# Side-chain changes in a minibinder against ribosome recycling factor

The target is ribosome recycling factor from Colwelliaceae, possibly a single domain of it.

Target sequence: MSAVCHILLPSFLRRAMRAFELKALVRTSGCELTRIGRSRNWRLTASREQMTTIIELVRDSEEETWQWLIKVLEQHRGSFTQQELQNLVQRNPEITVNELVNLANCTLAEARNAIDAHEWADD

Starting binder sequence: QRQRRQEEIELLQQLIAAFAASDVAEIERLLRRNEKRDSPVVFINTILLKQFRREGEAAKALILQLLRNLLRQLQQ

Computed backbone of the complex, before any changes:
Amino acid sequence: MSAVCHILLPSFLRRAMRAFELKALVRTSGCELTRIGRSRNWRLTASREQMTTIIELVRDSEEETWQWLIKVLEQHRGSFTQQELQNLVQRNPEITVNELVNLANCTLAEARNAIDAHEWADD
Amino acid sequence: QRQRRQEEIELLQQLIAAFAASDVAEIERLLRRNEKRDSPVVFINTILLKQFRREGEAAKALILQLLRNLLRQLQQ
Repeated sequence: MSAVCHILLPSFLRRAMRAFELKALVRTSGCELTRIGRSRNWRLTASREQMTTIIELVRDSEEETWQWLIKVLEQHRGSFTQQELQNLVQRNPEITVNELVNLANCTLAEARNAIDAHEWADD
Repeated sequence: QRQRRQEEIELLQQLIAAFAASDVAEIERLLRRNEKRDSPVVFINTILLKQFRREGEAAKALILQLLRNLLRQLQQ
């Protein structure tokens, strides 16, 4: 039972060169990729493993007009639970809020909460 | 057209066989022979060869799964 994420891709193909190849690449990874009605917006349904596969393929393509998709997918794949964030802080107690946001791709509030929770645990 | 799609399917089947055999020289030959083709098969397999060179046999099962997915897309 693989957990999937439903990712909104606003204006997915607006600036993508070679859009046919990008759609083929995403679908070849096993994901559902569907246009929302008649809009320019698309929905990607992917597990964390499928997101990782797409990220690697897009990175290896070296197609600059596709690189924005990596950031979107890393944001969704890299979402950590509060417990996972606390574990990261515990392993790296000197981590700053900004460093944790970059490492875990979380919000400032989530990072602050995890760091505060570590301090409450008497460290 | 349908002729073009059939040529793409045939090329992909050759690439699947070459990846299954870990035959990098054959993969390179197939891609080089078709490098001027405006083809998702050539494009995707060029990327997958980079992954295979980096990870070797560890990537083979995933690569073959991805190539079979692509084959199904072309045959529809």

All structures and effects on binding described here are computed predictions, not measurements.

## 1. Arg54 and Leu70

With binder arginine 54 changed to phenylalanine and leucine 70 to valine, the modelled complex seems far more loosely bound. The starting design remains the template, the best design so far, from which each trial is made. In helix 3, Arg54 forms a salt bridge with target Asp60 that phenylalanine cannot make, while Leu70 in helix 4 only grazes target Thr28. The variant has no reliable pose, and neither change can be blamed alone.

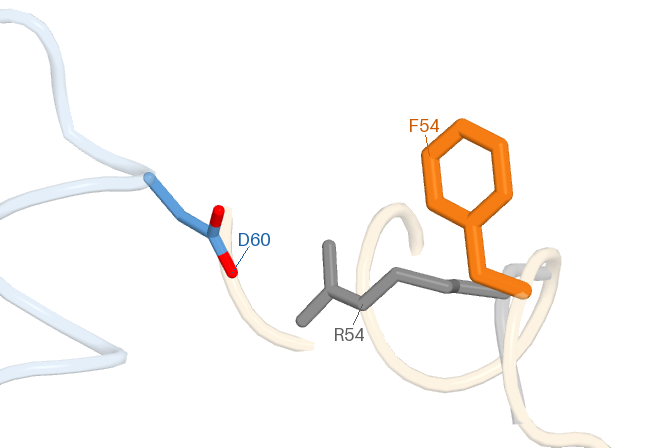
Arginine 54 (gray) to phenylalanine (orange), overlaid on the template's pose, with target Asp60 (blue). Here and below, any dashes link polar atoms that lie close in one sampled model; the description keeps to bonds found in a majority of the models.

## 2. Arg54

For the binder carrying arginine 54 to lysine, predicted association is disfavored relative to the template. Lysine still pairs with target Asp60, and binder Gln51 gains a hydrogen bond to target Glu56. Charge alone therefore seems insufficient; arginine's longer reach and broad guanidinium group may suit the carboxylate better.

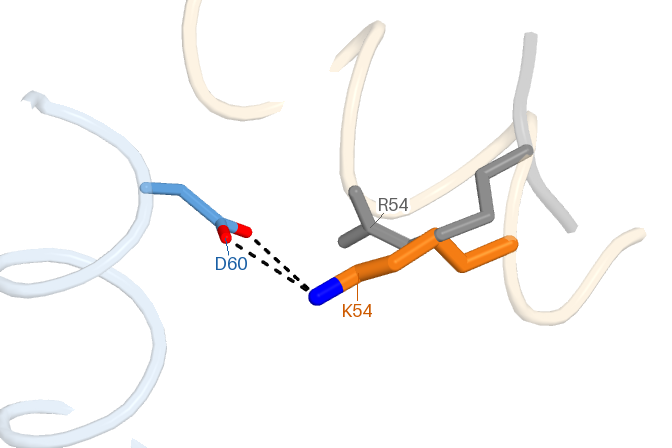
Arginine 54 to lysine, with target Asp60.

## 3. Ile47

Changing isoleucine 47 to tyrosine greatly loosens the binder's predicted grip. From helix 3, Ile47 rests against target Leu57, Asp60 and Ser61. The variant cannot be placed with confidence, but the large ring may well overfill a site suited to a compact hydrophobic group.

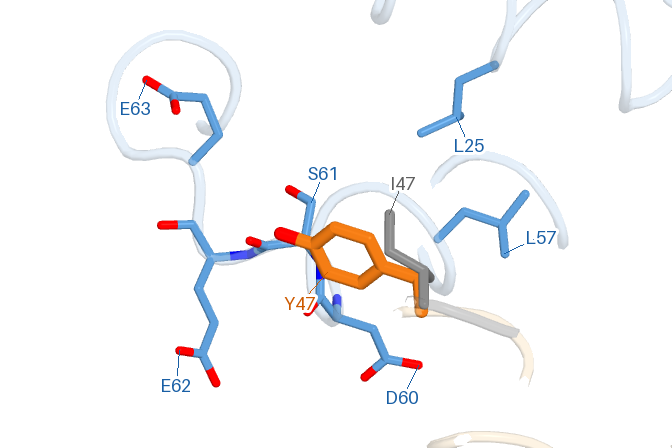
Isoleucine 47 to tyrosine, overlaid on the template's pose, with target residues including Leu57, Asp60 and Ser61.

## 4. Gln65

With glutamine 65 changed to arginine, the modelled complex seems about as tightly bound, and the template stays. Neither side chain makes lasting contact with the target from this spot on helix 4, so the added charge apparently finds no partner.

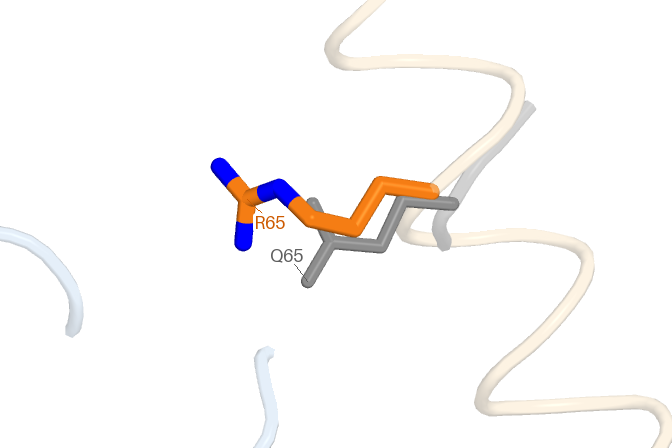
Glutamine 65 to arginine, with no target residue close enough to draw.

## 5. Phe43

For the binder carrying phenylalanine 43 to serine, predicted association is on par with the template, which is retained. The ring, in helix 3, lies against target Arg18, Glu21 and Trp66. Serine touches only Glu21 but hydrogen-bonds to it. Binder Pro40 also gains contact with target Ala24, while binder Leu66 loses target Ser29. The polar bond may offset the lost packing.

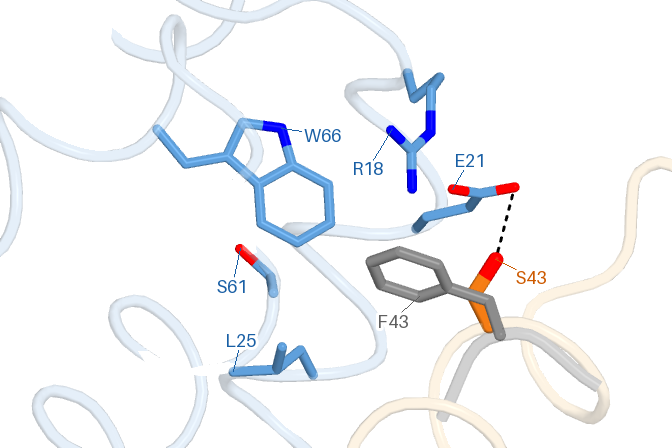
Phenylalanine 43 to serine, with target residues including Arg18, Glu21 and Trp66.

## 6. Arg54

The binder is altered by changing arginine 54 to methionine, and its predicted grip loosens. Methionine is long but neutral, and the salt bridge to target Asp60 disappears. Binder Gln51 picks up a hydrogen bond to Asp60, but contacts with target Leu57, Ser29 and Thr28 drop away elsewhere. Length without charge seems no substitute for arginine either.

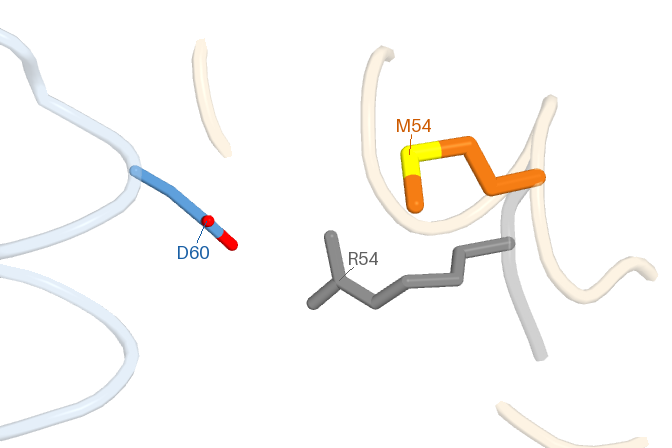
Arginine 54 to methionine, with target Asp60.

## 7. Leu62

With leucine 62 changed to lysine, the modelled complex seems more tightly bound, and this variant becomes the template. Leu62, in helix 4, hardly reaches target Thr53, whereas lysine forms a salt bridge with target Glu56. Binder Gln51 also gains a hydrogen bond to target Asp60, though binder Leu66 loses target Ser29. A positive charge probably suits this acidic stretch better than a hydrocarbon does.

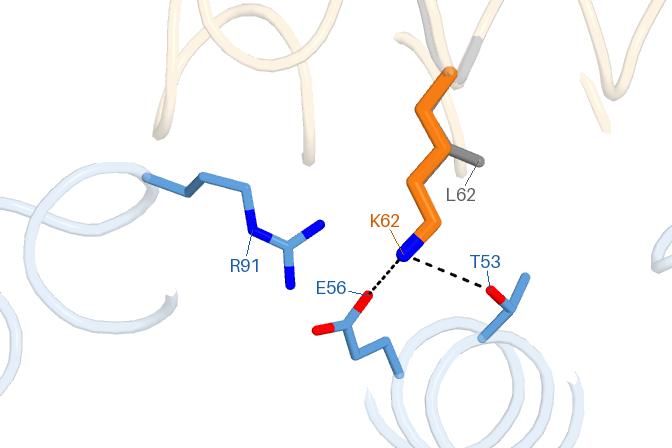
Leucine 62 to lysine, with the old binder overlaid on the new pose beside target Thr53, Glu56 and Arg91.

## 8. Leu67

For the binder carrying leucine 67 to glutamine, predicted association is favored over the template, so the change is carried forward. Neither residue steadily touches the target from this helix 4 position. Binder Ile44 gains packing against target Leu25, which hints at an indirect effect, but the contacts do not show how it arises.

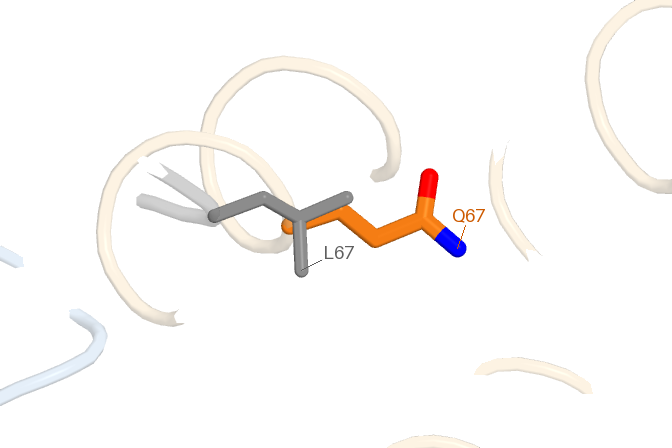
Leucine 67 to glutamine, with no target residue near enough to show.

## 9. Lys50 and Gln51

Changing lysine 50 to histidine and glutamine 51 to tyrosine greatly loosens the predicted grip. In helix 3, Lys50 hydrogen-bonds to the backbone of target Asp60 and forms a salt bridge with target Glu62, while Gln51 also bonds to Asp60. Both rings merely brush Asp60. Losing this polar network probably outweighs the new contacts between binder Lys62 and target Thr53, though each change's share is unknown.

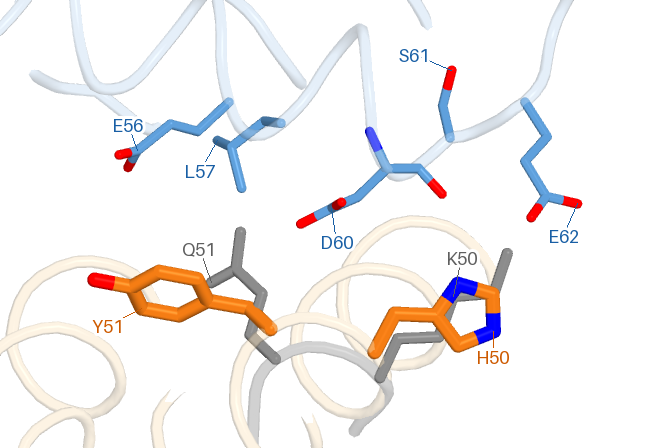
Lysine 50 to histidine and glutamine 51 to tyrosine, with target residues including Asp60 and Glu62.

## 10. Gln51

With glutamine 51 changed to arginine, the modelled complex seems about as tightly bound, and the template is unchanged. Arginine trades the hydrogen bond to target Asp60 for a salt bridge with target Glu56. Binder Lys62 loses its own bridge to Glu56 and engages target Thr53, while binder Pro40 gains target Ala24. The salt bridge changes hands, which may explain the lack of gain.

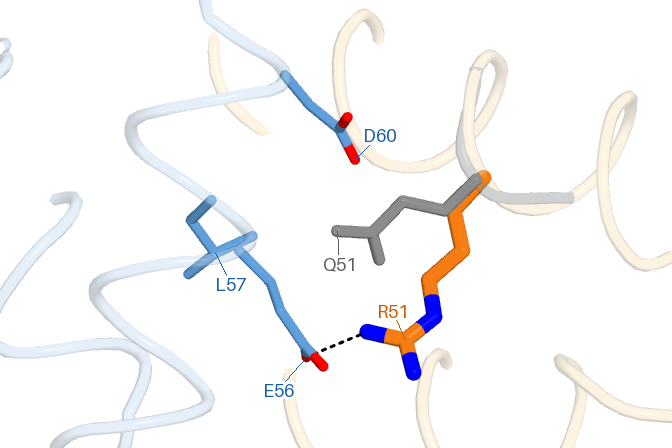
Glutamine 51 to arginine, with target Glu56, Leu57 and Asp60.

## 11. Gln51 and Leu66

For the binder carrying glutamine 51 to methionine and leucine 66 to threonine, predicted association is disfavored relative to the template. Methionine gives up the bond to target Asp60 and only skims Glu56 and Leu57. In helix 4, Leu66 spans target Thr28 and Thr53, but the shorter threonine reaches only Thr28. Binder Gln73 loses its bond to Thr28, although it and binder Leu70 gain some packing. Either change could be responsible.

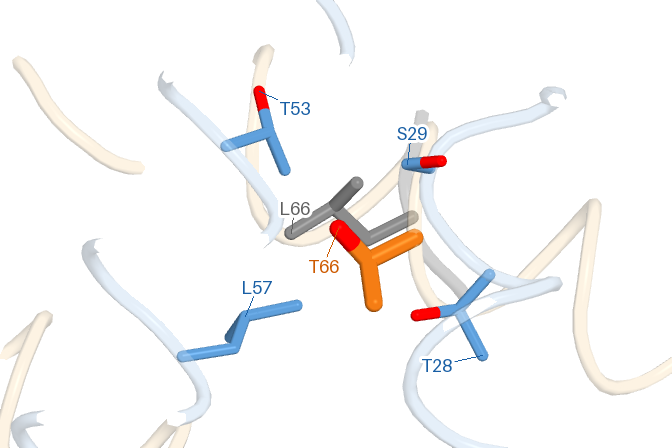
Leucine 66 to threonine, with target Thr28, Ser29, Thr53 and Leu57.

## 12. Ser39

The binder is altered by changing serine 39 to asparagine. Its predicted grip is much the same, and the template stands. This loop position has no lasting target contact before or after, so exchanging small polar side chains plausibly matters little.

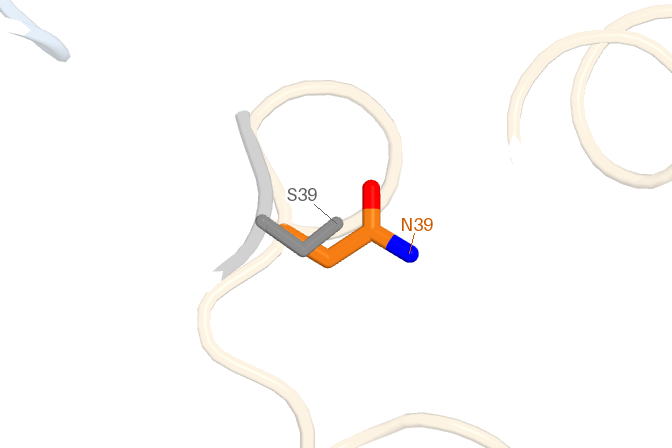
Serine 39 to asparagine, with no target residue close enough to draw.

## 13. Phe43 and Arg54

With phenylalanine 43 changed to glutamate and arginine 54 to threonine, the modelled complex seems far more loosely bound. Glu43 forms a salt bridge with target Arg18 and still touches Trp66, but also lies against the target's like-charged Glu21. Thr54 abandons target Asp60, and binder Lys62 loses its bridge to target Glu56. New contacts from binder Ser39 and Pro40 apparently cannot compensate. Earlier trials suggest that removing Arg54 contributes, while the effect of Glu43 is not isolated.

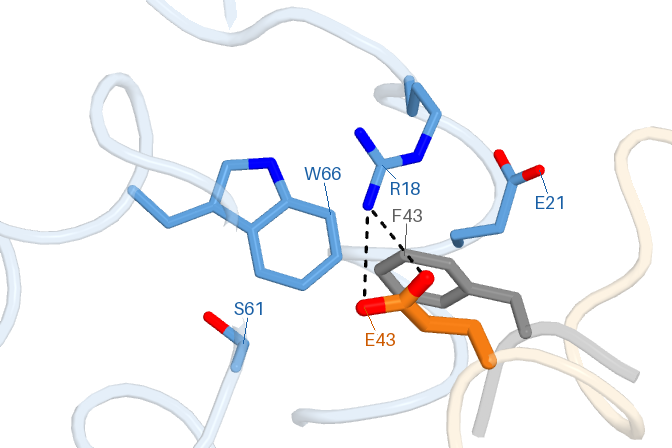
Phenylalanine 43 to glutamate, with target Arg18, Glu21, Ser61 and Trp66.

## 14. Gln73

For the binder carrying glutamine 73 to leucine, predicted association is on par with the template, and the change is not kept. Gln73, in helix 4, hydrogen-bonds to target Thr28 and the backbone of target Ala24, and leans on target Arg27. Leucine keeps only the Arg27 contact, while binder Ile44 gains Thr28. Those bonds may be worth little because water can also satisfy them.

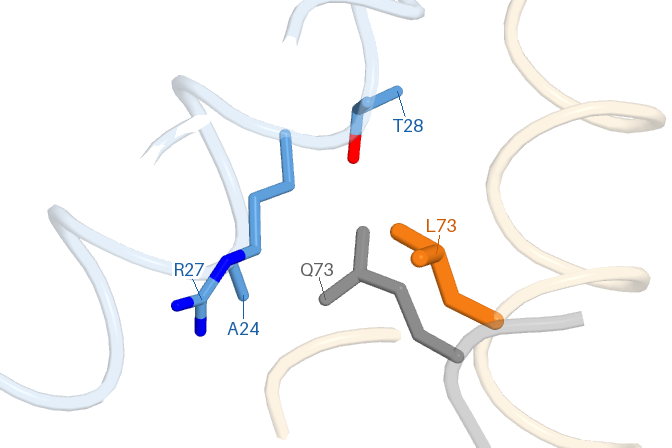
Glutamine 73 to leucine, with target Ala24, Arg27 and Thr28.

## 15. Leu66

Changing leucine 66 to histidine greatly loosens the predicted grip. Histidine meets target Leu57 in place of Thr28 and Thr53, and binder Gln73 loses its hydrogen bond to Thr28. A flat, polar ring probably fits poorly where leucine can nestle against the threonines' methyl groups.

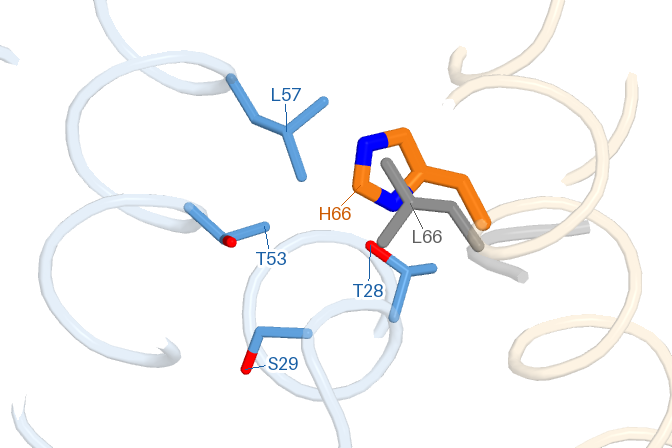
Leucine 66 to histidine, with target Thr28, Ser29, Thr53 and Leu57.

## 16. Lys50 and Gln73

With lysine 50 changed to asparagine and glutamine 73 to leucine, the modelled complex seems more loosely bound. Short, neutral Asn50 loses the links to target Asp60 and Glu62, and Leu73 again retains only target Arg27. Because Leu73 alone makes little difference on this same template, the loss of Lys50 is the likely cause.

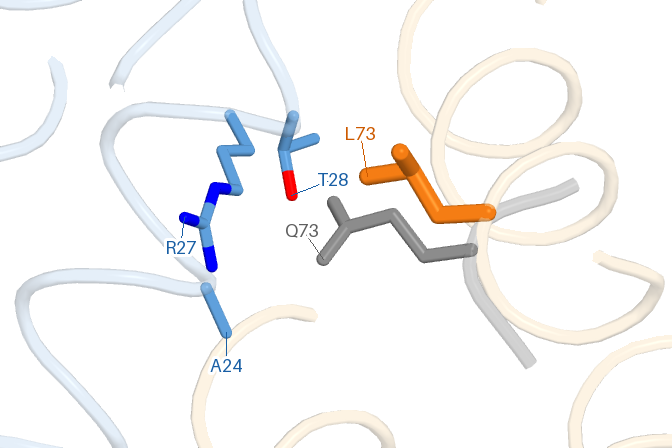
Glutamine 73 to leucine in the paired variant, with target Ala24, Arg27 and Thr28.

## 17. Leu66

For the binder carrying leucine 66 to phenylalanine, predicted association is disfavored relative to the template. The ring touches target Leu25, Thr28 and Leu57 but leaves Thr53. Other contacts appear, including a salt bridge from binder Asp38 to target Arg18, while binder Ile44, Asn69 and Gln73 lose packing against target Ala24, Thr28 and Arg27, respectively. The extra bulk may shift how the binder sits, so hydrophobicity alone seems insufficient.

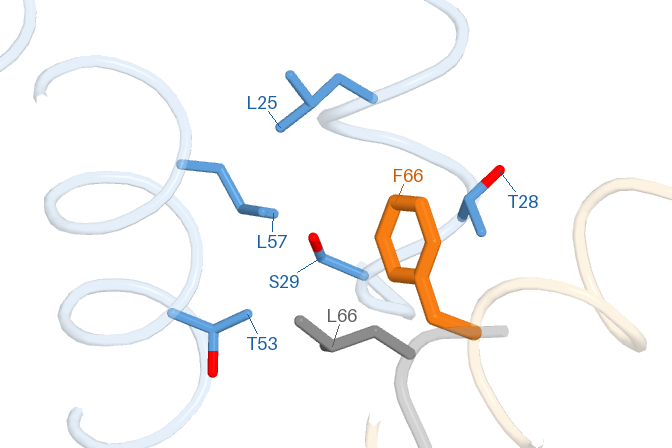
Leucine 66 to phenylalanine, with target residues including Leu25, Thr28, Thr53 and Leu57.

## 18. Gln1 and Phe43

The binder is altered by changing glutamine 1 to serine and phenylalanine 43 to threonine. Its predicted grip tightens, and both changes enter the template. Thr43 keeps the ring's packing against target Glu21 and Trp66 and adds hydrogen bonds to target Arg18 and Glu21, as a hydroxyl can both accept and donate. Binder Pro40 and Ile44 gain contact with target Ala24 and Thr28, respectively. Position 1 has no steady target contact either way, so Thr43 is the likelier contributor, though it is not tested alone.

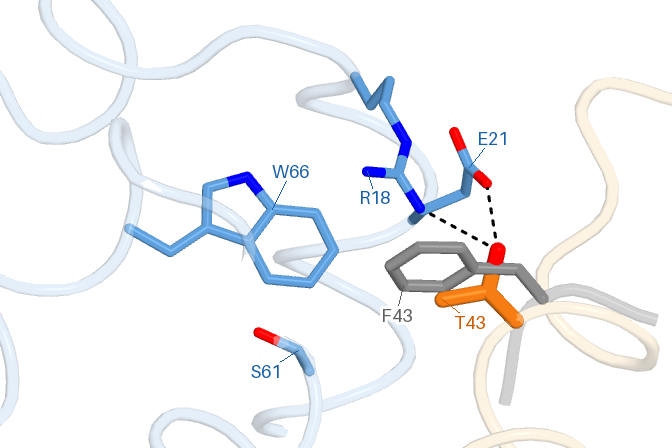
Phenylalanine 43 to threonine, with target Arg18, Glu21, Ser61 and Trp66.

## 19. Gln51

With glutamine 51 changed to arginine on the new template, the modelled complex seems about as tightly bound, and the change is not kept. As in trial 10, position 51 leaves target Asp60 for a salt bridge with target Glu56, and binder Lys62 gains contacts with target Thr53. This time Lys62 keeps its bridge, so a second positive partner for Glu56 may only repay the lost hydrogen bond.

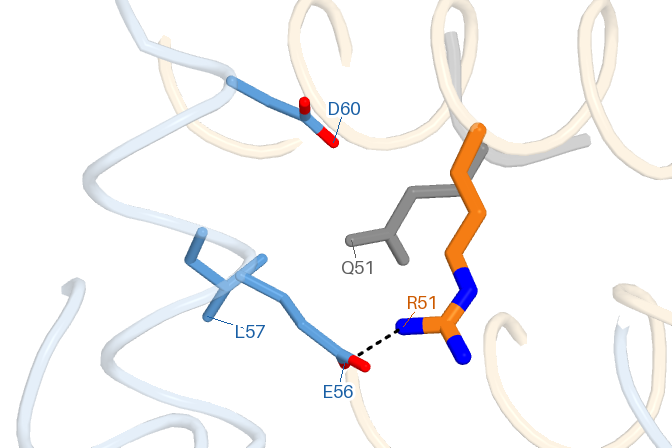
Glutamine 51 to arginine, beside target Glu56, Leu57 and Asp60.

## What the predictions favor

The best design carries glutamine 1 to serine, phenylalanine 43 to threonine, leucine 62 to lysine and leucine 67 to glutamine. Its predicted binding is far better than the starting design's.

Final binder sequence: SRQRRQEEIELLQQLIAAFAASDVAEIERLLRRNEKRDSPVVTINTILLKQFRREGEAAKAKILQLQRNLLRQLQQ

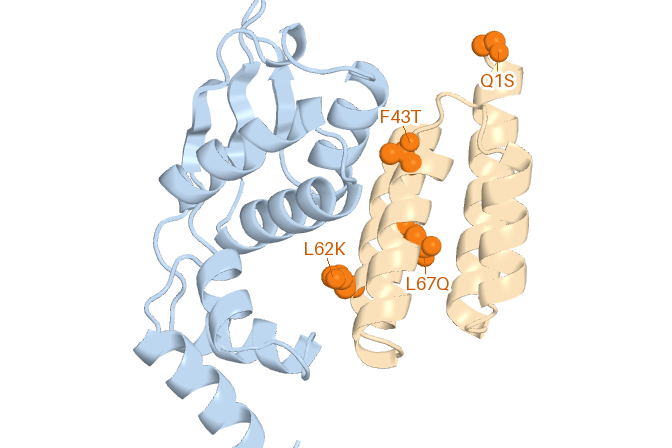
The final complex, with the target pale blue, the binder pale orange and side chains that differ from the start as orange spheres.

The predictions favor a binder whose helices 3 and 4 meet the target's acidic residues with positive charge: Lys50 for target Glu62, Arg54 for target Asp60 and Lys62 for target Glu56. Glutamine and arginine serve about equally at binder position 51.

They also favor medium-sized aliphatic side chains for packing, with Ile47 against target Leu57 and Leu66 between target Thr28 and Thr53. Binder Pro40, Ile44, Asn69 and Gln73 line the target helix running from Phe20 to Thr28. At binder position 43, serine matches phenylalanine, and the best design has a threonine that both packs and hydrogen-bonds. Away from the contacts, glutamine is preferred to leucine at binder position 67 for unclear reasons.

The changes to avoid in the binder, according to these predictions, are putting rings at positions 47 or 66, removing Lys50, and replacing Arg54, even with lysine.